# TetR-family regulator minibinder: helical face design notes

The binder covers a mostly helical face of the target, where small greasy side chains sit among charged and polar ones. The target is a TetR family transcriptional regulator from Pseudomonadota, and the sequence shown may be one domain of it. TetR-family proteins typically bind DNA and switch genes off until a small molecule releases them.

No binding has been measured here: the structures and the better-or-worse calls alike are computed.

Target sequence: MTKSTRDNLIDTMIDALQRKGLHGVGLNELLAAAEAPKGSLYHHFPGGKTELAVAAIERVGQRAEQAFTALFAHQPDPLDALSTWLQSALGQLQDSAFERGCPLAAVALESGPEDQQIRAALANAFMVIRQALQQQLQRHGYPQPQGLAALFVALYEGGLLQARVAGSSEPLKQAVTTLLDLTRQHRTEPLSP

Starting design, a 63-residue minibinder: SSSFAGLSESDQELVRRFAEYLDNDPDGDGDDPLDVIRALGIDPDDFFGNPPLLAAFFRFFQF

A model of the two together, with the target as the first chain:
């Protein structure tokens, strides 16, 4: 019942992206961490590091979408679900001694115009995340749901970036809780029957 | 991995079981949180009625 070699390579790449970014991880280092031979990498990913990075980006987007779907299904107010997500992110930052960032952001900041496959995968992953948030905000009657979703993702990413270099969760915590508090203030009076 | 503030000893054990299940996922693509909960036989009402446990669980799905 062990994880497949393909999935182990993908998960090892996700961890590497979170810690070192795309250019900070070498193939030999990745293979050693995954305890996988080089032949198995090229068997599963003939395009090498680039194809593996694309698969990792897609997996992160899928996991985030699935997680938001589960949270929204069982925490009906999307702001409560986002608060839970924030608490999870704060815990992960502390557990990693503030060494982990978002793997999507890390790759995005390093990508150049030559990284077309990677940029397409990143754009799609971010779009999927924003759309999941937008749909729930819209269902619950929040105004400007597209803008709120975009703002949440932007503040979450910027907060993670700042928290990492500050060695403190406060930039992430302050940015996101302020957004959520301001958003709640615009919905402080429930509709009467 | 690290303990979470406010988690009971039984909830900390549950987080460890989540981590173990995810490490041994036979499909390798199935990281649907509800499928993990069902596979571990966890009562959904207990899980979703416990915000500290929710936060601890969803740390494994962060982007």
């Amino acid at each position: 019942m062990t994880k497949s070699t393909r999935d182990n390579l993908i998960d090892t790449m996700i961890d590497a992206l979170q810690r070192k970014g795309l250019h900070g991880v070498g193939l030999n280092e990745l293979l050693a961490a995954a305890e996988a031979p080089k032949g198995s990498l090229y068997h599963h990913f003939p395009g090498g590091k680039t194809e593996l990075a694309v698969a990792a980006i897609e997996r992160v987007g899928q996991r985030a979408e699935q997680a938001f779907t589960a949270l929204f299904a069982h925490q009906p107010d999307p702001l409560d679900a986002l608060s839970t997500w924030l608490q999870s992110a704060l815990g992960q930052l502390q557990d990693s001694a503030f060494e982990r960032g978002c793997p999507l952001a890390a790759v995005a900041l390093e990508s150049g115009p030559e990284d077309q496959q990677i940029r397409a995968a990143l754009a799609n992953a971010f779009m999927v995340i924003r759309q999941a948030l937008q749909q729930q905000l819209q269902r619950h009657g929040y105004p400007q749901p597209q803008g709120l979703a975009a703002l949440f993702v932007a503040l979450y990413e910027g907060g993670l970036l700042q928290a990492r270099v500050a060695g403190s969760s406060e930039p992430l915590k302050q940015a996101v809780t302020t957004l959520l508090d301001l958003t709640r203030q615009h919905r402080t009076e429930p509709l009467s029957p | 991995s690290s303990s979470f503030a406010g988690l009971s000893e039984s909830d900390q054990e549950l987080v460890r079981r989540f981590a173990e299940y995810l490490d041994n996922d036979p499909d390798g693509d199935g990281d649907d949180p509800l499928d993990v909960i069902r596979a571990l036989g966890i009562d959904p009402d207990d899980f979703f009625g416990n915000p500290p446990l929710l936060a601890a669980f969803f740390r494994f799905f962060q982007f």

On the target, Ala64, Ala67, Phe68, Ala70 and Leu71 supply much of the greasy surface, with His74 close by. Arg59 and Arg63 bring positive charge, as does Lys3 near the start of the chain, while Asp7 and Asp95 bring negative charge. Trp85, Ser88, Ala89 and Gln92 offer a mix of aromatic, small and polar groups. Cys102, Ile129 and Tyr156 complete the site.

The starting design is a small helical protein whose last helix is rich in phenylalanine. The model does not place it on the target with confidence, so its contacts cannot be read. It serves as the first baseline.

## D27N, F58I and F63L

This variant carries three mutations: Asp27 in a loop becomes Asn, Phe58 on helix 4 becomes Ile, and Phe63 at the chain's end becomes Leu. It is predicted to bind worse than the baseline, which stays as it is. D27N removes a negative charge, while the other two swap an aromatic ring for a branched greasy chain. Neither the baseline nor the variant has a reliable placement, so the contacts do not explain the result, and the three mutations cannot be separated.

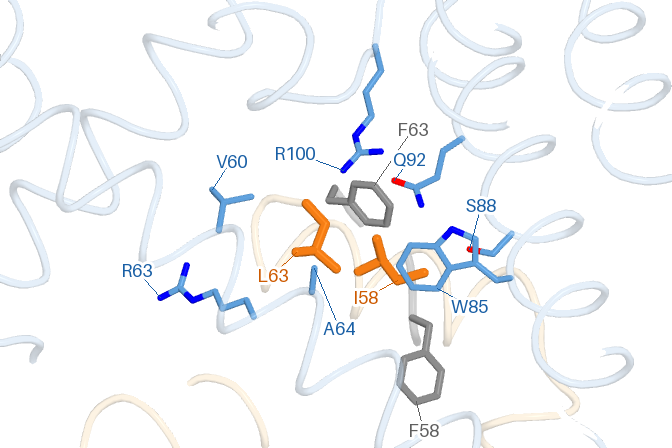
Close-up of F58I and F63L, with the old side chains in gray, the new ones in orange and target residues, including Arg63, Trp85 and Gln92, in blue. The close-ups each come from a single predicted structure, whose polar contacts are dashed; the text counts only contacts that most of the models share.

## F63W

Here the last residue of the binder, Phe63, becomes Trp, a larger aromatic with a polar N–H in its ring. The variant is a poorer predicted binder than the baseline, and Phe63 is kept. With a single mutation, the drop belongs to this position. The extra size of Trp may be unwelcome here, but with no dependable placement before or after, no contact can confirm that.

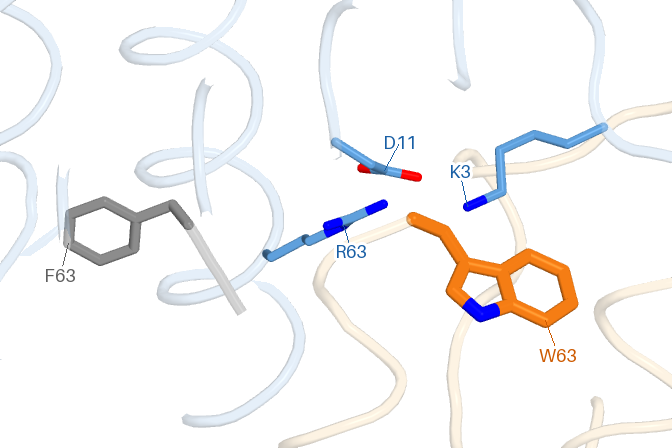
Close-up of F63W, the old binder laid onto the new pose, with target residues Lys3, Asp11 and Arg63.

## F48Y, R59K and F61N

Three helix residues change together. Phe48 on helix 3 gains a hydroxyl as Tyr, Arg59 on helix 4 becomes Lys, and Phe61 on the same helix becomes Asn. The result is predicted to bind worse, so none of the three is carried forward. R59K keeps the positive charge and F48Y keeps the ring, whereas F61N trades a greasy aromatic for a small polar amide. That makes F61N the most drastic change on paper, but the model gives no trustworthy contacts with which to assign the loss.

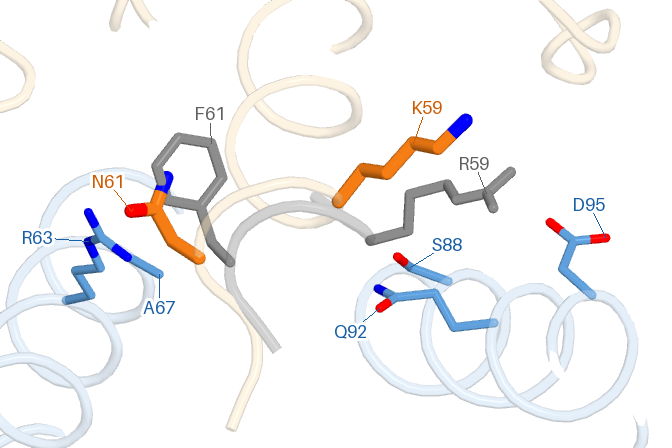
Close-up of R59K and F61N, with target residues Arg63, Ala67, Ser88, Gln92 and Asp95.

## D31E

Asp31, in the loop before helix 2, becomes Glu. This variant is a poorer predicted binder than the baseline, which again stays. The mutation is conservative: the negative charge remains, on a side chain one carbon longer. Both versions lack a confident placement, so the reason stays open.

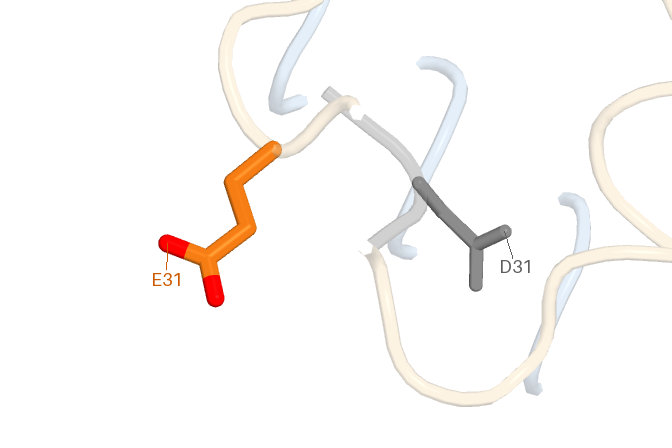
Close-up of D31E, the old binder laid onto the new pose, with no target residue close enough to be drawn.

## N24Y

Near the end of helix 1, Asn24 becomes Tyr, replacing a small polar side chain with a large aromatic one. The variant is predicted to bind worse, and Asn24 stays in the baseline. An added ring can help a binder when it finds a surface to cover. Here the model shows no reliable partner for it, and the contacts say nothing more about the loss.

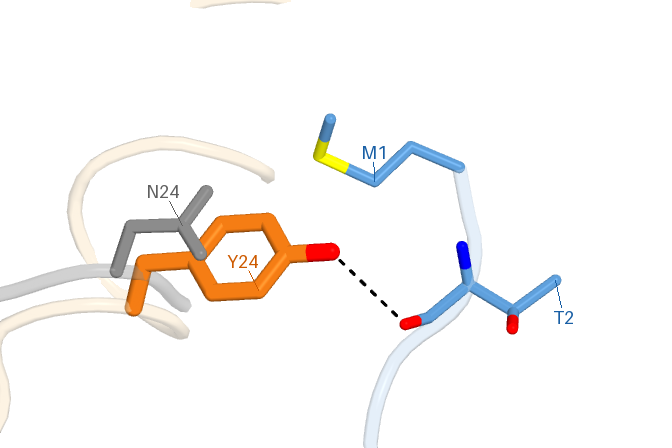
Close-up of N24Y, the old binder laid onto the new pose, with target residues Met1 and Thr2.

## S2D, L54E and F63E

Three mutations each introduce an acid: S2D near the start of the chain, L54E on helix 4 and F63E at the end. Together they make a poorer predicted binder, and the baseline is unchanged. The starting design is already rich in Asp and Glu, so more negative charge may be a burden, and two of these mutations also remove a greasy side chain. That is general chemistry only: no contacts can be read, and the three effects are not isolated.

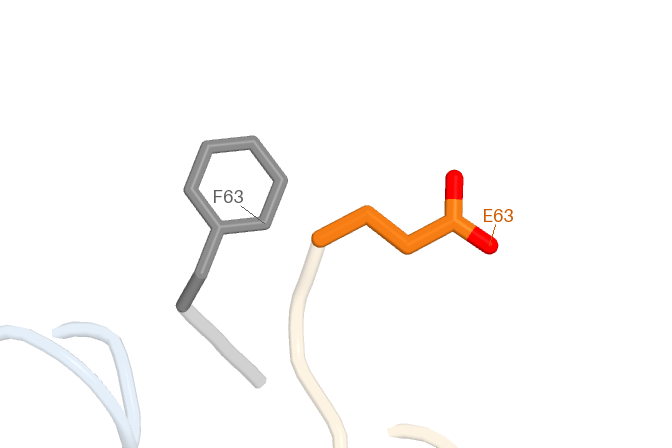
Close-up of F63E, the old binder laid onto the new pose, with no target residue close enough to be drawn.

## D31F

Asp31 is changed again, this time to Phe, which replaces a small acid with a large greasy ring. The variant is predicted to bind better and becomes the new baseline. Contacts can now be read: Phe31 packs against the target's Arg63. An acid might also have suited an arginine, so charge does not explain the gain. More likely, the broad ring covers the long arginine side chain in a way a short acid cannot.

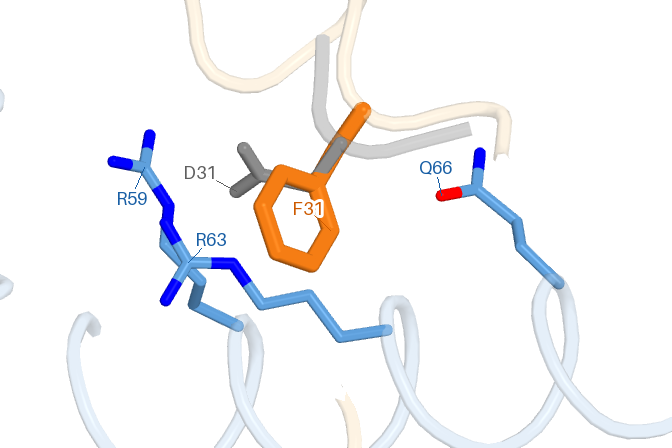
Close-up of D31F, with target residues Arg59, Arg63 and Gln66.

## S2P, F61Y and Q62V

With Phe31 in place, three more mutations come together: S2P near the start of the chain, F61Y on helix 4 and Q62V in the loop just after it. This variant is a better predicted binder than the baseline, and all three are carried forward.

Ser2 makes only a slight contact with the target's Asp95, and Pro2 makes none that lasts. Position 61 packs on Ala67 as either Phe or Tyr. Gln62 hydrogen-bonds to Trp85, including its backbone, and to Tyr156; Val62 gives up those bonds but still packs on Trp85, Ser88, Ala89 and Gln92. Elsewhere, Phe48 gains packing on Ala70 and Phe63 on Cys102, while Ser3 loses its packing on Gly91. One possible reason for the gain is that greasy Val62 no longer has to bury a polar amide, but the three mutations are not tested apart.

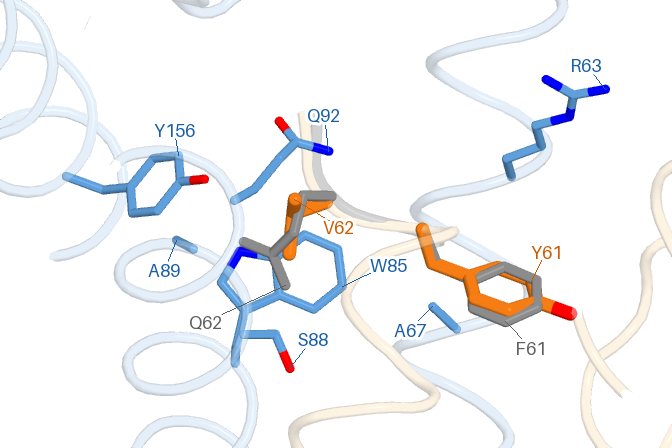
Close-up of F61Y and Q62V, with target residues including Arg63, Ala67, Trp85 and Tyr156.

## D23R and F31V

Asp23 on helix 1 becomes Arg, and the recently introduced Phe31 becomes Val. The variant is predicted to bind far worse, so both mutations are dropped. In the baseline, Asp23 lightly touches the target's Lys3 and Phe31 packs on Arg63. In the variant, the model no longer places the binder reliably, and both contacts disappear. D23R reverses a charge near a lysine, while F31V shrinks a ring to a small branched chain. This pair alone cannot say which matters more.

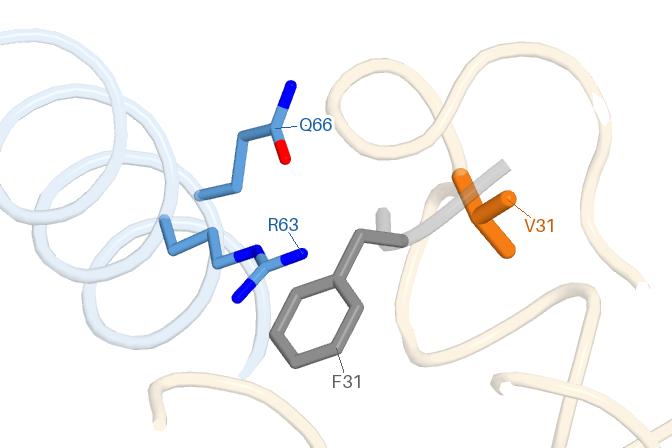
Close-up of F31V, with target residues Arg63 and Gln66.

## D23R

This variant makes the Asp23 mutation alone and leaves Phe31 intact. It too is predicted to bind far worse, and the baseline holds. The contact at stake looks small, a light touch between Asp23 and the target's Lys3, yet the confident placement is lost. The likely reason is charge: Arg23 would set positive against positive. Since D23R is enough to cause a large predicted loss, the previous variant leaves the effect of F31V unknown.

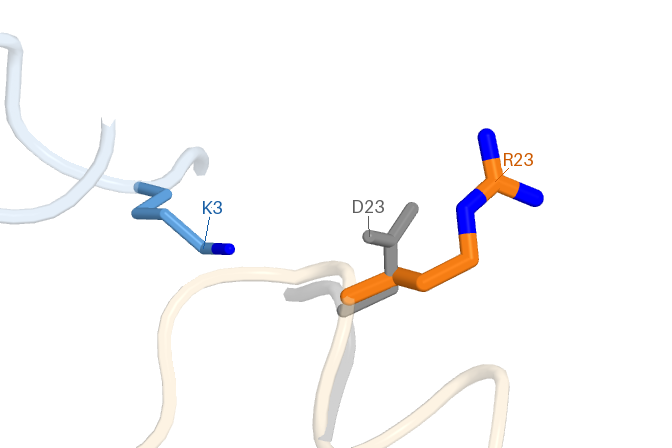
Close-up of D23R, the variant laid onto the earlier design's pose, with target residue Lys3.

## F48P

On helix 3, Phe48 becomes Pro. The variant is a far poorer predicted binder, and Phe48 remains. In the baseline, its ring packs on Ala70, Leu71 and His74 of the target. With Pro48, no confident placement survives. The loss of a broad aromatic side chain from this greasy patch is a plausible cause, and because the mutation stands alone, the result belongs to position 48.

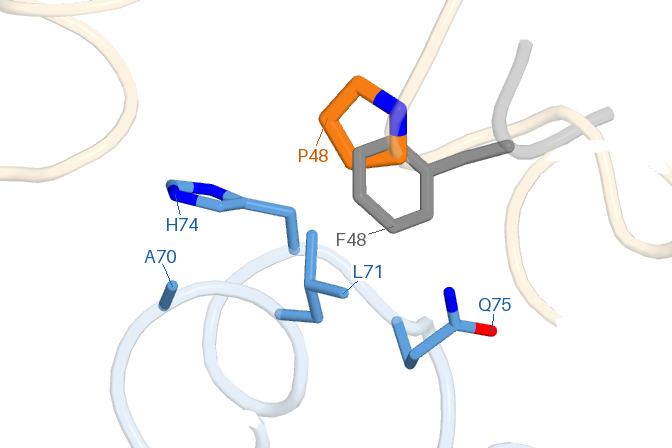
Close-up of F48P, with target residues Ala70, Leu71, His74 and Gln75.

## F4D and A55V

Phe4, in the loop at the start of the binder, becomes Asp, and Ala55 on helix 4 becomes Val. The pair is predicted to bind better, and both mutations join the baseline.

The contacts give little away. Position 4 has no steady contact with the target before or after. Position 55 packs on Gln87 and hydrogen-bonds through its backbone to Ser88 in both versions, and the binder's Pro26 even loses its packing on Met1. A charged residue may suit a position without a target partner better than an exposed Phe does, but this remains a guess, and the credit cannot be divided.

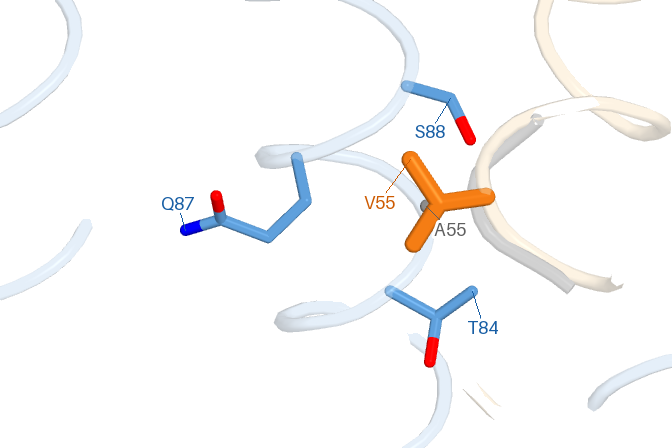
Close-up of A55V, with target residues Thr84, Gln87 and Ser88.

## D32P, Y61L and V62Q

Asp32 in the loop before helix 2 becomes Pro, Tyr61 becomes Leu, and Val62 returns to the original Gln. This variant is predicted to bind far worse, and the baseline keeps all three of its residues. There, Asp32 only grazes Gln66, whereas Tyr61 packs on Arg63, Ala67 and Trp85, and Val62 packs on Trp85, Ser88, Ala89 and Gln92. None of these contacts is confidently retained. Leu61 stays greasy but has no ring, which may cost coverage, though the blame is shared among three mutations.

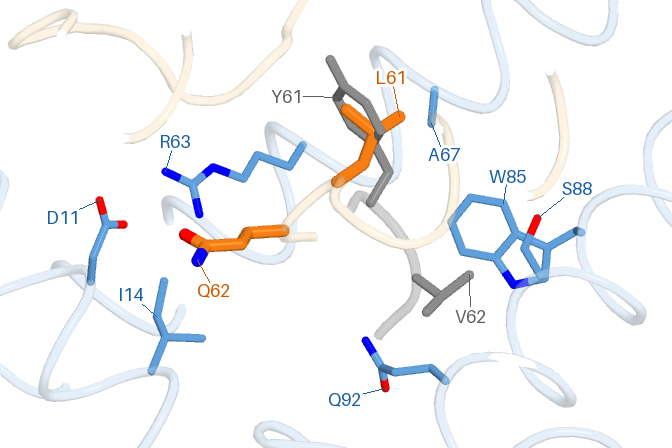
Close-up of Y61L and V62Q, the variant laid onto the earlier design's pose, with target residues including Arg63, Ala67, Trp85 and Gln92.

## S3Y, F58L and Y61E

The mutations are Ser3 to Tyr near the start of the chain, and Phe58 to Leu and Tyr61 to Glu on helix 4. Together they give a far poorer predicted binder, and none is kept. In the baseline, Ser3 packs on Gly91 and hydrogen-bonds to the target's Asp95 through both backbone and side chain. Phe58 packs on Ala67 and Leu71, and Tyr61 on Arg63, Ala67 and Trp85. The variant has no reliable placement. Bulk at position 3 and lost rings on helix 4 could each contribute, but nothing here separates them.

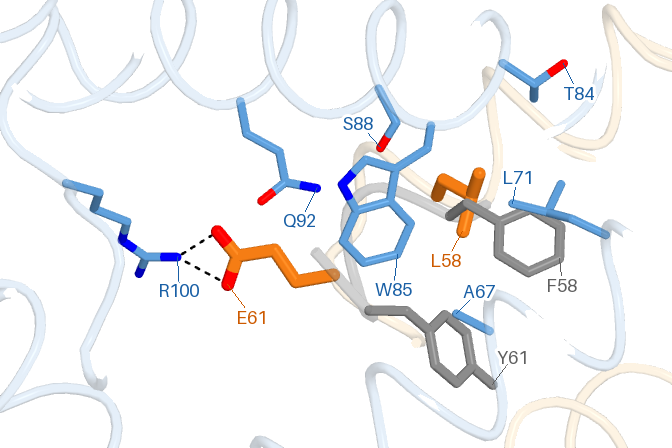
Close-up of F58L and Y61E, with target residues including Ala67, Leu71, Trp85 and Ser88.

## P33A and L54R

Pro33 at helix 2 becomes Ala, and Leu54 on helix 4 becomes Arg. The variant is predicted to bind far worse, so the baseline stands, although this time contacts can still be read.

Pro33 packs on Gln66 and Ala70; Ala33 only brushes Ala70. Leu54 has light contacts with Gln75, Thr84 and Ser88, while Arg54 packs on Gln75 and Thr84 and hydrogen-bonds to Thr84. Val62 also gains a backbone hydrogen bond to Gln92. Against this, Tyr61 loses Trp85, and Phe63 exchanges Phe68 and Tyr156 for Val60 and Pro103. The smaller side chain at position 33 may weaken the packing there, but the contacts do not account for so large a drop. New contacts evidently do not guarantee a better prediction.

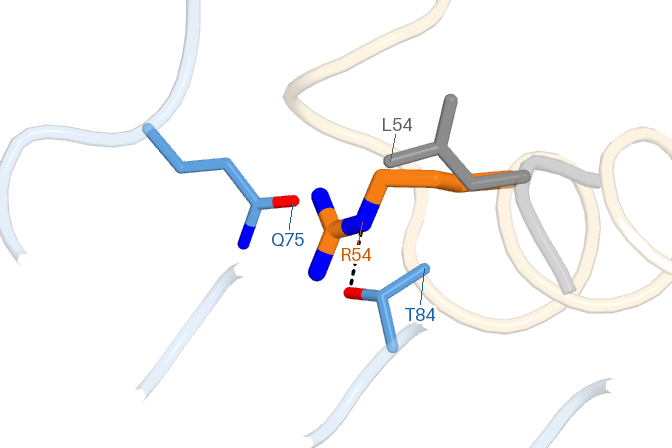
Close-up of L54R, with target residues Gln75 and Thr84.

## D25A and F48W

Asp25, in the loop after helix 1, becomes Ala, and Phe48 on helix 3 becomes Trp. This variant is a better predicted binder and replaces the baseline, with both mutations carried forward.

Asp25 lies near the target's Asp7, a pairing of like charges; Ala25 removes that charge and lightly touches Lys3. Phe48 packs on Ala70 and His74, and the larger Trp48 covers Leu71 as well. Some packing is lost elsewhere, by Tyr61 on Trp85 and by Phe63 on Phe68. Less repulsion or wider aromatic coverage could lie behind the gain, but the pair is not split.

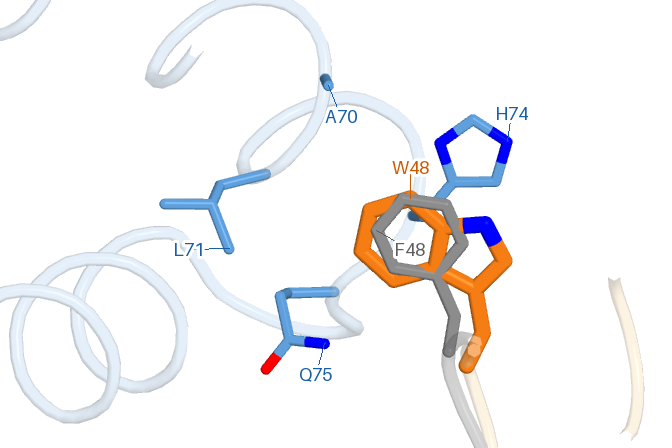
Close-up of F48W, with target residues Ala70, Leu71, His74 and Gln75.

## L54A and V55I

Two neighbors on helix 4 change: Leu54 shrinks to Ala, and Val55 grows to Ile. Predicted binding is about the same, and the baseline is retained. Ala54 keeps only a light touch on Ser88, losing those on Gln75 and Thr84. Ile55 repeats what Val55 does, packing on Gln87 with a backbone hydrogen bond to Ser88, and Phe58 gains packing on Ala70. Because Leu54 made only light contacts, trimming it may cost little, though two small opposing effects could also cancel.

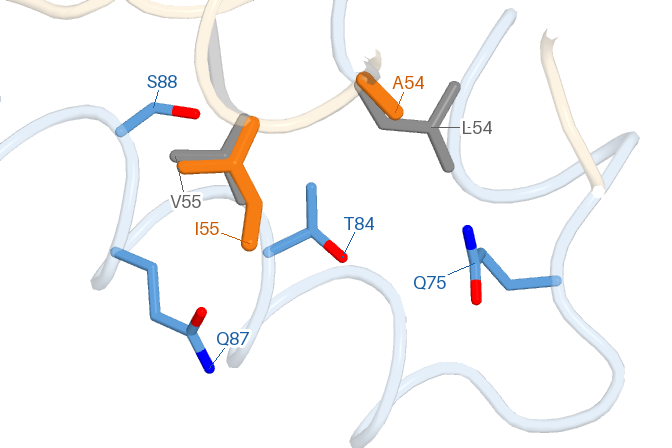
Close-up of L54A and V55I, with target residues Gln75, Thr84, Gln87 and Ser88.

## L34Y and W48Q

Leu34 on helix 2 becomes Tyr, and Trp48 on helix 3 becomes Gln. The variant is predicted to bind far worse, and neither mutation is kept. Tyr34 holds on to Ala70 and His74 and adds Ala73, but Gln48 loses all of Trp48's steady packing on Ala70, Leu71 and His74. Phe47, Leu54 and Val55 pick up packing on His74, Gln75 and Ser88 respectively, while the binder's Arg59 loses Ser88 and Phe63 loses Tyr156. Polar Gln is probably a poor substitute for a broad ring on this greasy patch, although L34Y may also contribute.

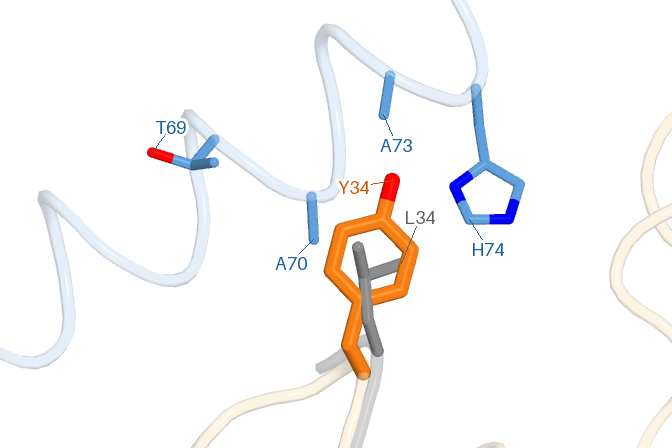
Close-up of L34Y, with target residues Thr69, Ala70, Ala73 and His74.

## Best design

The best design is the baseline that carries D25A and F48W. Relative to the start it has eight mutations: S2P, F4D, D25A, D31F, F48W, A55V, F61Y and Q62V. It is a far better predicted binder than the starting design, and its modelled interface is confident.

Final design: SPSDAGLSESDQELVRRFAEYLDNAPDGDGFDPLDVIRALGIDPDDFWGNPPLLVAFFRFYVF

In this model, the binder's Asp23 forms a salt bridge with the target's Lys3, its Asp27 with the target's Arg59, and its Arg59 with the target's Asp95. Phe63 packs among Ala64, Trp85, Cys102, Ile129, Tyr156 and Glu157.

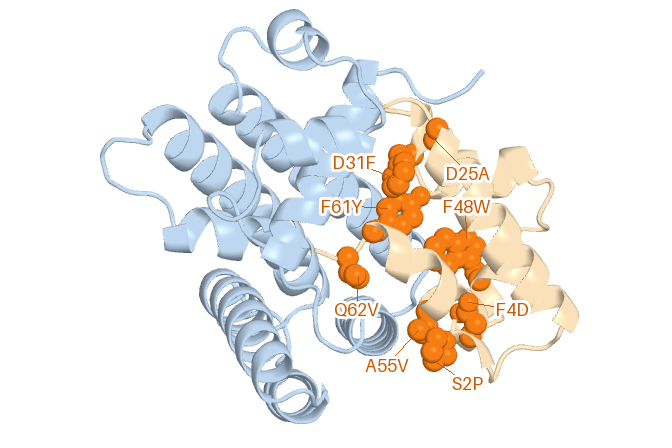
The whole final complex, target in pale blue and binder in pale orange, with the side chains that differ from the start as orange spheres.

## What this target wants from a binder

The predictions favor a broad aromatic at position 48, facing Ala70, Leu71 and His74. Pro alone is predicted to be far worse there, and Gln fares equally badly alongside L34Y. Trp is the choice in the best design, though its gain arrives with D25A. Position 31 also favors a large ring, against Arg63: Phe improves the prediction by itself, while Glu does not.

Charge matters near the start of the target chain. Position 23 should stay acidic opposite Lys3, and a positive residue there is the clearest thing to avoid. Removing the acid at position 25, near Asp7, may help.

On helix 4, the predictions are consistent with keeping Phe58 and Tyr61 over the greasy and arginine-bearing surface, and Arg59 opposite Asp95, but every test of these positions includes other mutations. Val62 suits its mixed surface in the best design, with the same caution. At position 63, Phe is favored over Trp, which is predicted to be worse on its own; Leu and Glu appear only in poorer combinations. Position 55 accepts Val, and probably Ile.

Near the binder's start, small Ser3 fits beside Gly91 and Asp95, and a bulky replacement is best treated with suspicion. Finally, a new hydrogen bond or extra packing is not enough by itself: L54R gains both, in a variant that is predicted to bind far worse.